The surface covered by this minibinder has two parts: an exposed strand edge and a neighbouring helical face, where nonpolar side chains lie among arginines. It belongs to a bacterial ABM domain-containing protein.

Target sequence: MILVTGSAIARQDSIDEVRRLSLEHVQRSRAEPGCISHAVHVDCENPLKFVFIEQWADRAALLAHFAVPASRGFARALQALVSEPTTLEVYDAARMTGL

Starting binder: RTDEITLLDAVPFVFEGKKERAAIFRVVRTDPERGESTFYVVALEKRGPKYVPWFEVRTASRSMAEDIFDTFARYYGQ

All structures and outcomes here, whether gains, losses or ties, are computational predictions rather than measurements.

The binder's fourth strand pairs with the backbone of target Thr86, Leu88 and Val90, while its helix lies across target Arg59, Leu63, Phe66 and Arg72. Each step makes two substitutions in the parent sequence, the best binder so far, and they are kept only if they improve on it.

## Step 1

Trp54 to Met and Phe55 to Arg alter the binder's pairing strand. Trp54 rests against target Ala75, Arg76 and Gln79, and Phe55 against target Thr86 and Leu88. The pair is disfavored by the calculation. Met54 retains only target Gln79, and Arg55 shifts to target Phe66 and Ala75, suggesting that the original packing matters.

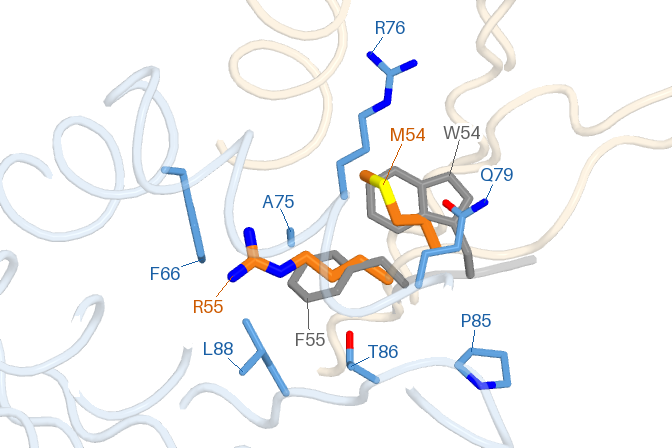
Trp54 to Met and Phe55 to Arg near target Gln79 and Leu88, with old side chains gray, new ones orange and target residues blue. These views use one predicted model apiece and draw its polar contacts as dashes; a bond that most other predictions lack is treated as absent in the text.

## Step 2

Trp54 to Tyr accompanies Glu56 to Gln, whose backbone pairs with target Thr86 and Leu88. The ranking barely moves. Tyr54 keeps tryptophan's three packing partners and hydrogen-bonds to target Arg72, while Gln56 adds a bond to target Thr87. One aromatic ring can apparently replace the other.

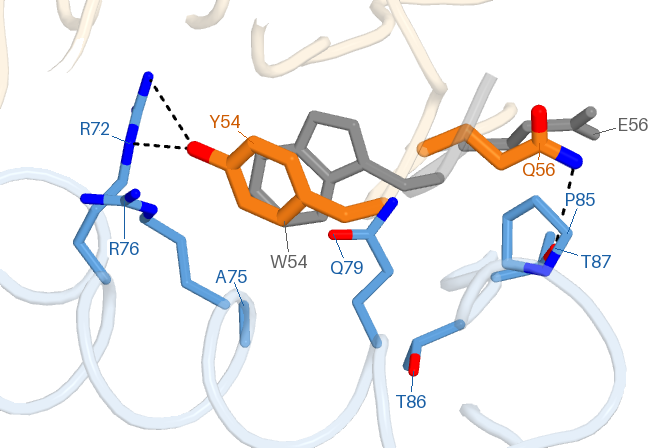
Trp54 to Tyr and Glu56 to Gln near target Arg72, Arg76 and Thr87.

## Step 3

Trp54 to Tyr returns with Tyr75 to Trp, at a helix position touching target Ala67 and Arg72. The combination is predicted to be tolerated, without gain. Trp75 hydrogen-bonds to the backbone of target Phe66, perhaps offsetting Tyr54's lost contact with target Ala75.

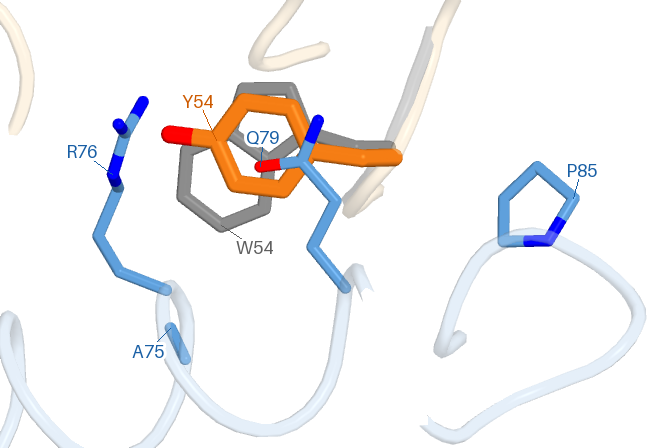
Trp54 to Tyr beside target Ala75, Arg76 and Gln79.

## Step 4

Phe55 to Tyr adds a hydroxyl near target Thr86 and Leu88, and Tyr76 to Gln removes a ring lying against target Arg72. Predicted binding is essentially unchanged. Tyr55 preserves the strand packing and reaches target Ala75. Gln76 only grazes the arginine, so that contact may be dispensable.

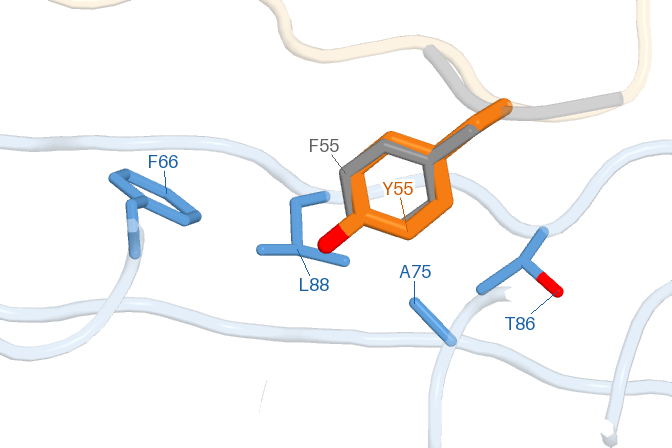
Phe55 to Tyr among target Ala75, Thr86 and Leu88.

## Step 5

Arg47 to Glu reverses a third-strand charge that brushes target Gln79, and Phe55 to Ser removes the ring over target Leu88. The variant ranks lower. Glu47 has no lasting partner, and Ser55 hydrogen-bonds to target Thr86, probably a poor exchange for nonpolar packing.

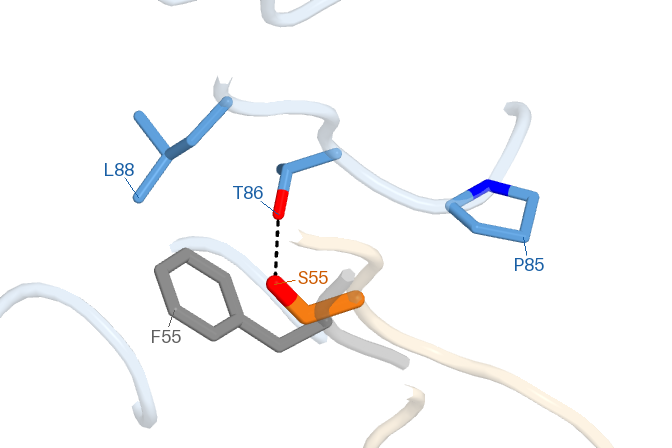
Phe55 to Ser beside target Thr86 and Leu88.

## Step 6

Val57 to Glu changes a strand residue touching target Leu88, and Met64 to Leu a helix residue touching target Arg59, Leu62 and Val90. Together they are predicted to be severely damaging. No reliable bound arrangement emerges, so contacts cannot explain the loss, although burying a carboxylate against leucine would plausibly be costly.

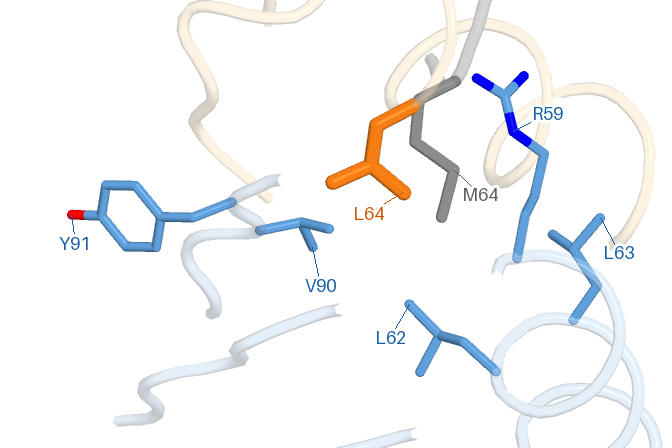
Met64 to Leu, overlaid on the parent's pose, near target Arg59, Leu62 and Val90.

## Step 7

Phe15 to Met, on the first strand, and Tyr76 to Trp replace rings that meet target Arg76 and Arg72, respectively. The pair is predicted to boost binding and enters the parent sequence. Both contacts persist, Trp76 hydrogen-bonds to the backbone of target Phe66, and binder Glu16 gains a salt bridge to target Arg76. These polar links may help, though neither substitution can be credited alone.

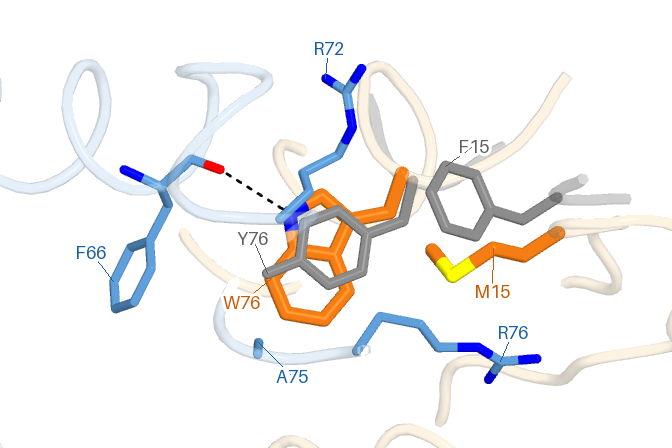
Phe15 to Met and Tyr76 to Trp near target Phe66, Arg72 and Arg76.

## Step 8

Lys18 to Ile removes a second-strand positive charge near target Arg76, and Trp76 to Ile removes the indole touching target Phe66 and Arg72. The variant ranks level with its parent. Neither isoleucine makes steady contact, so relief of repulsion may balance the lost interactions.

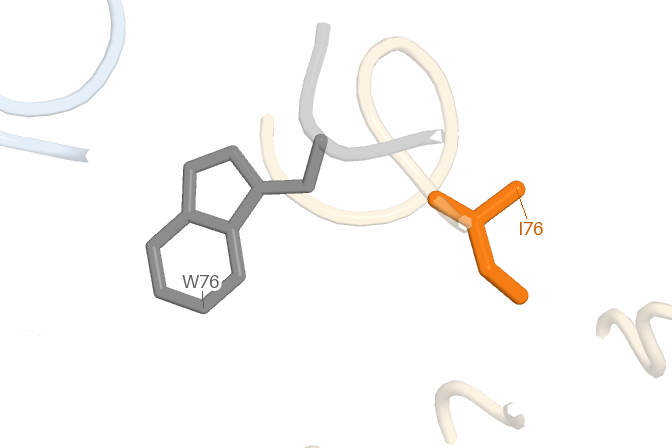
Trp76 to Ile, with the parent overlaid on the new pose.

## Step 9

Tyr75 to Ala and Trp76 to Asn strip two rings from the helix end covering target Phe66, Ala67 and Arg72. The calculation is indifferent. Binder Ala75 nestles against target Arg72 and Asn76 hydrogen-bonds to it, suggesting that smaller residues can serve here.

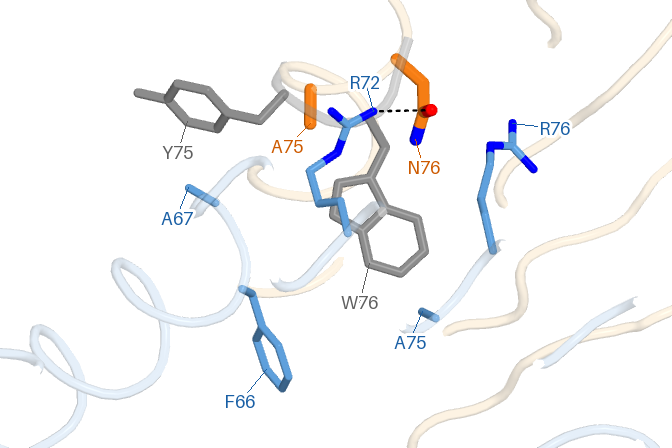
Tyr75 to Ala and Trp76 to Asn near target Phe66, Ala67 and Arg72.

## Step 10

Lys18 to Gly and Trp54 to Arg both change neighbours of target Arg76. This design is expected to be a weaker binder. Gly18 makes no steady contact, and Arg54 keeps its backbone pairing but packs only against target Gln79. Lost aromatic cover is a likely cause, though glycine may also loosen its strand.

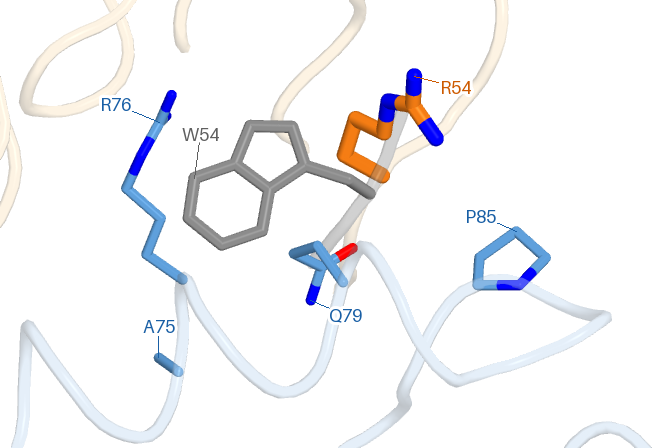
Trp54 to Arg beside target Ala75, Arg76 and Gln79.

## Step 11

Ser61 to Asp alters a loop residue skimming target Arg59, and Met64 to Phe enlarges one touching target Arg59 and Val90. The predicted effect is neutral. Asp61 forms a salt bridge with that arginine, and Phe64 adds target Leu62 and Leu63. Binder Asp67, however, loses its own bridge, so gains and losses may cancel.

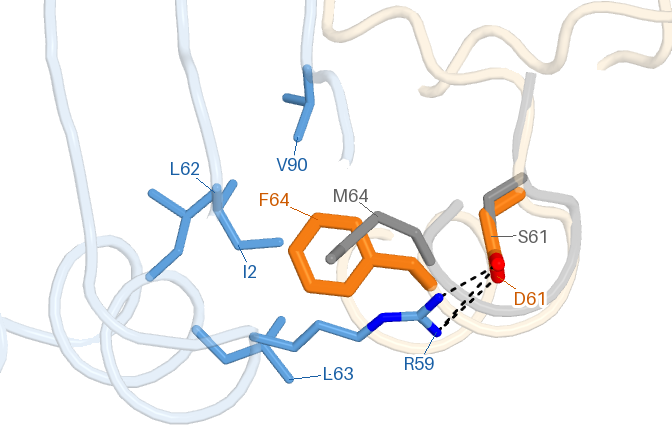
Ser61 to Asp and Met64 to Phe near target Arg59, Leu62 and Leu63.

## Step 12

Thr71 to Pro and Phe72 to Arg replace two helix residues covering target Phe66. The calculation strongly disfavors them. Neither new residue holds a target contact. Proline probably distorts the helix, and arginine seems ill suited to this nonpolar patch.

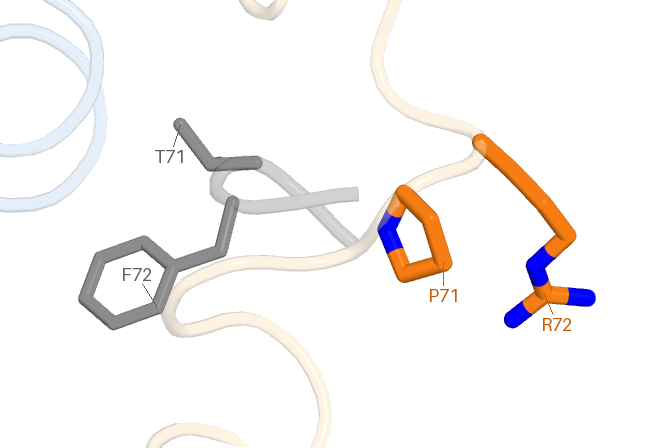
Thr71 to Pro and Phe72 to Arg, with the parent overlaid on the new pose.

## Step 13

Glu20 to Asp shortens a second-strand salt-bridge partner of target Arg76, and Met64 to Leu recurs beside target Arg59 and Val90. The ranking holds steady. Asp20 loses the bridge, while Leu64 keeps both contacts, which points to Glu57 as the likelier culprit in step 6.

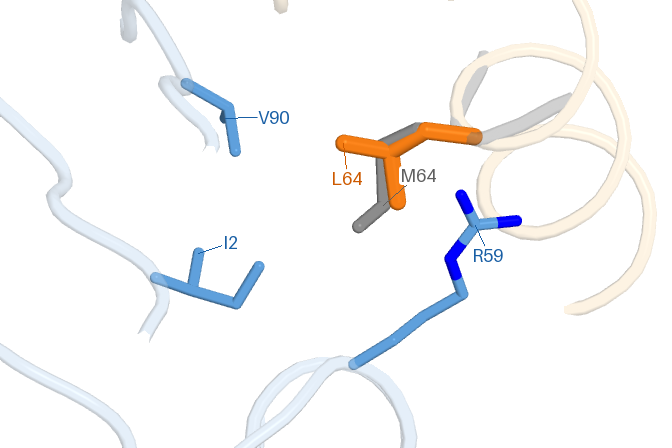
Met64 to Leu near target Ile2, Arg59 and Val90.

## Step 14

Phe55 to Leu trims a side chain touching target Ala75, Thr86 and Leu88. Arg58 to Ile, on the same strand, replaces one that contacts target Thr87 and forms a salt bridge with target Glu89. The variant ranks far higher and becomes the parent sequence. Leu55 touches only target Thr86, and Ile58 keeps the backbone pairing and leans on target Glu89. These contacts do not readily explain the gain, though β-branched isoleucine may stabilize the strand.

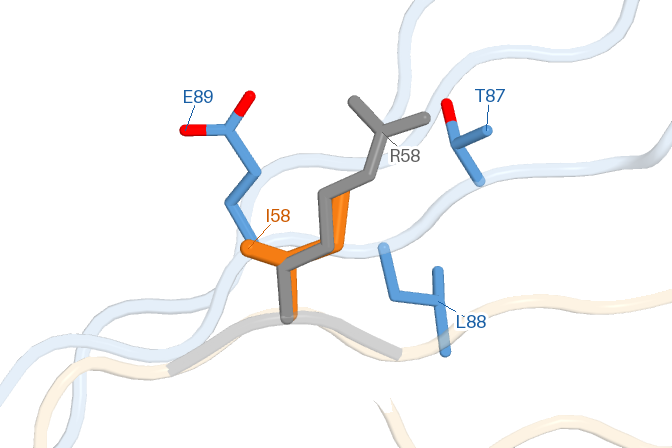
Arg58 to Ile beside target Thr87, Leu88 and Glu89.

## Step 15

Glu56 to Arg reverses a charge opposite target Thr86 and Leu88, and Thr71 to Ser removes a methyl group near target Phe66 and Ala67. Predicted binding diminishes sharply. Arg56 stays paired and hydrogen-bonds to target Thr87, but binder Ser71 scarcely reaches the surface, and binder Glu20 loses its salt bridge. Thinner packing and added positive charge may both contribute.

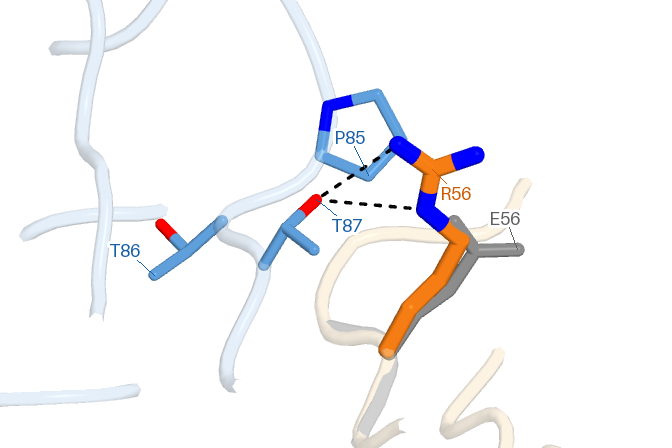
Glu56 to Arg beside target Pro85, Thr86 and Thr87.

## Step 16

Asp31 to Glu changes a residue without steady target contact, and Ile58 to Lys one resting on target Glu89. The pair ranks lower. Glu31 remains unengaged, and Lys58 keeps isoleucine's contacts without forming a salt bridge. Like the earlier arginine, lysine may support the strand less well.

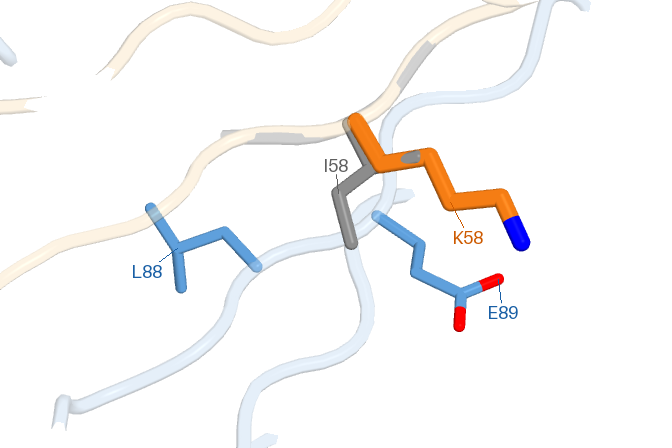
Ile58 to Lys beside target Leu88 and Glu89.

## Step 17

Met64 to Ile, against target Ile2, Arg59 and Val90, joins Tyr75 to Trp, against target Ala67 and Arg72. A much weaker binder is expected. Trp75 preserves its contacts, but Ile64 retains only target Arg59. Since Trp75 is tolerated in step 3, β-branching at helix position 64 is the likelier problem.

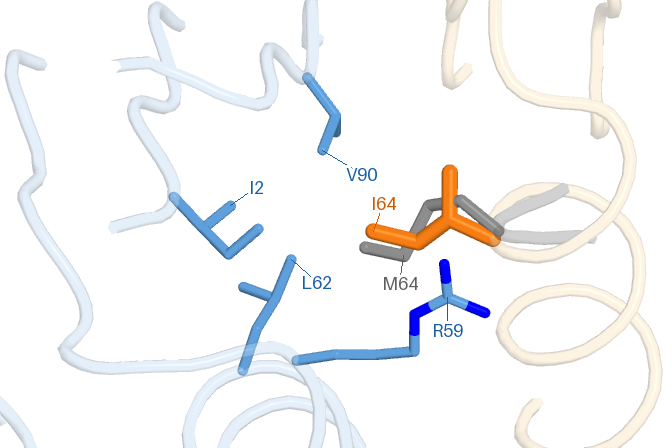
Met64 to Ile near target Ile2, Arg59 and Val90.

## Step 18

Pro53 to Phe enlarges a strand residue just reaching target Pro85, and Leu55 to Gln puts an amide against target Thr86. The variant ranks far lower. Phe53 settles on the target proline, and Gln55 trades packing for a hydrogen bond to the threonine. This echoes Ser55, although losing the binder's proline may also matter.

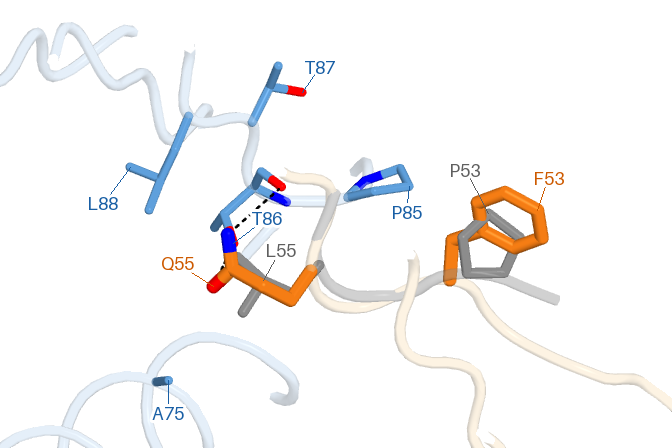
Pro53 to Phe and Leu55 to Gln near target Pro85 and Thr86.

## Step 19

Trp54 to Gly removes the ring over target Ala75, Arg76 and Gln79, and Leu55 to Ile reshapes the contact with target Thr86. The substitutions are predicted to diminish binding. Gly54 retains only backbone pairing, and Ile55 moves to target Gln79, again suggesting that position 54 needs a ring.

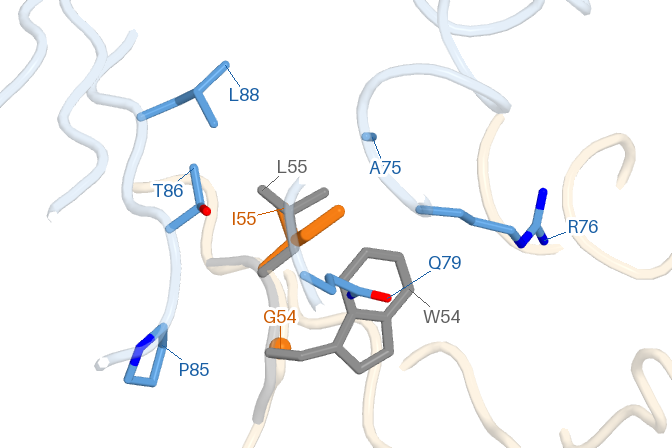
Trp54 to Gly and Leu55 to Ile near target Arg76, Gln79 and Thr86.

## What the predictions favor

The best design, from step 14, ranks far above the start and carries Phe15 to Met, Phe55 to Leu, Arg58 to Ile and Tyr76 to Trp.

Final binder: RTDEITLLDAVPFVMEGKKERAAIFRVVRTDPERGESTFYVVALEKRGPKYVPWLEVITASRSMAEDIFDTFARYWGQ

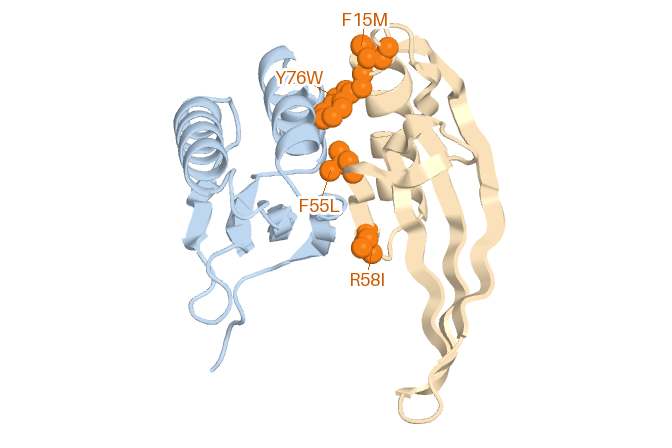
The final complex, with the target pale blue, the binder pale orange and substituted side chains as orange spheres.

The predictions favor a binder strand, spanning positions 54 to 59, paired with target Thr86 to Val90. Because substitutions come in pairs, individual preferences are inferred: an aromatic ring at 54 against target Arg76 and Gln79, leucine at 55, valine at 57 over target Leu88, and isoleucine rather than a positive residue at 58.

On the binder helix, they favor methionine, leucine or phenylalanine at 64 near target Val90, with Thr71 and Phe72 covering target Phe66. Binder positions 75 and 76 are more permissive.

Disfavored designs carry serine, glutamine or arginine at 55, arginine at 56, glutamate at 57, isoleucine at 64, or proline within the helix. Extra hydrogen bonds and salt bridges are unreliable compensation for lost nonpolar fit.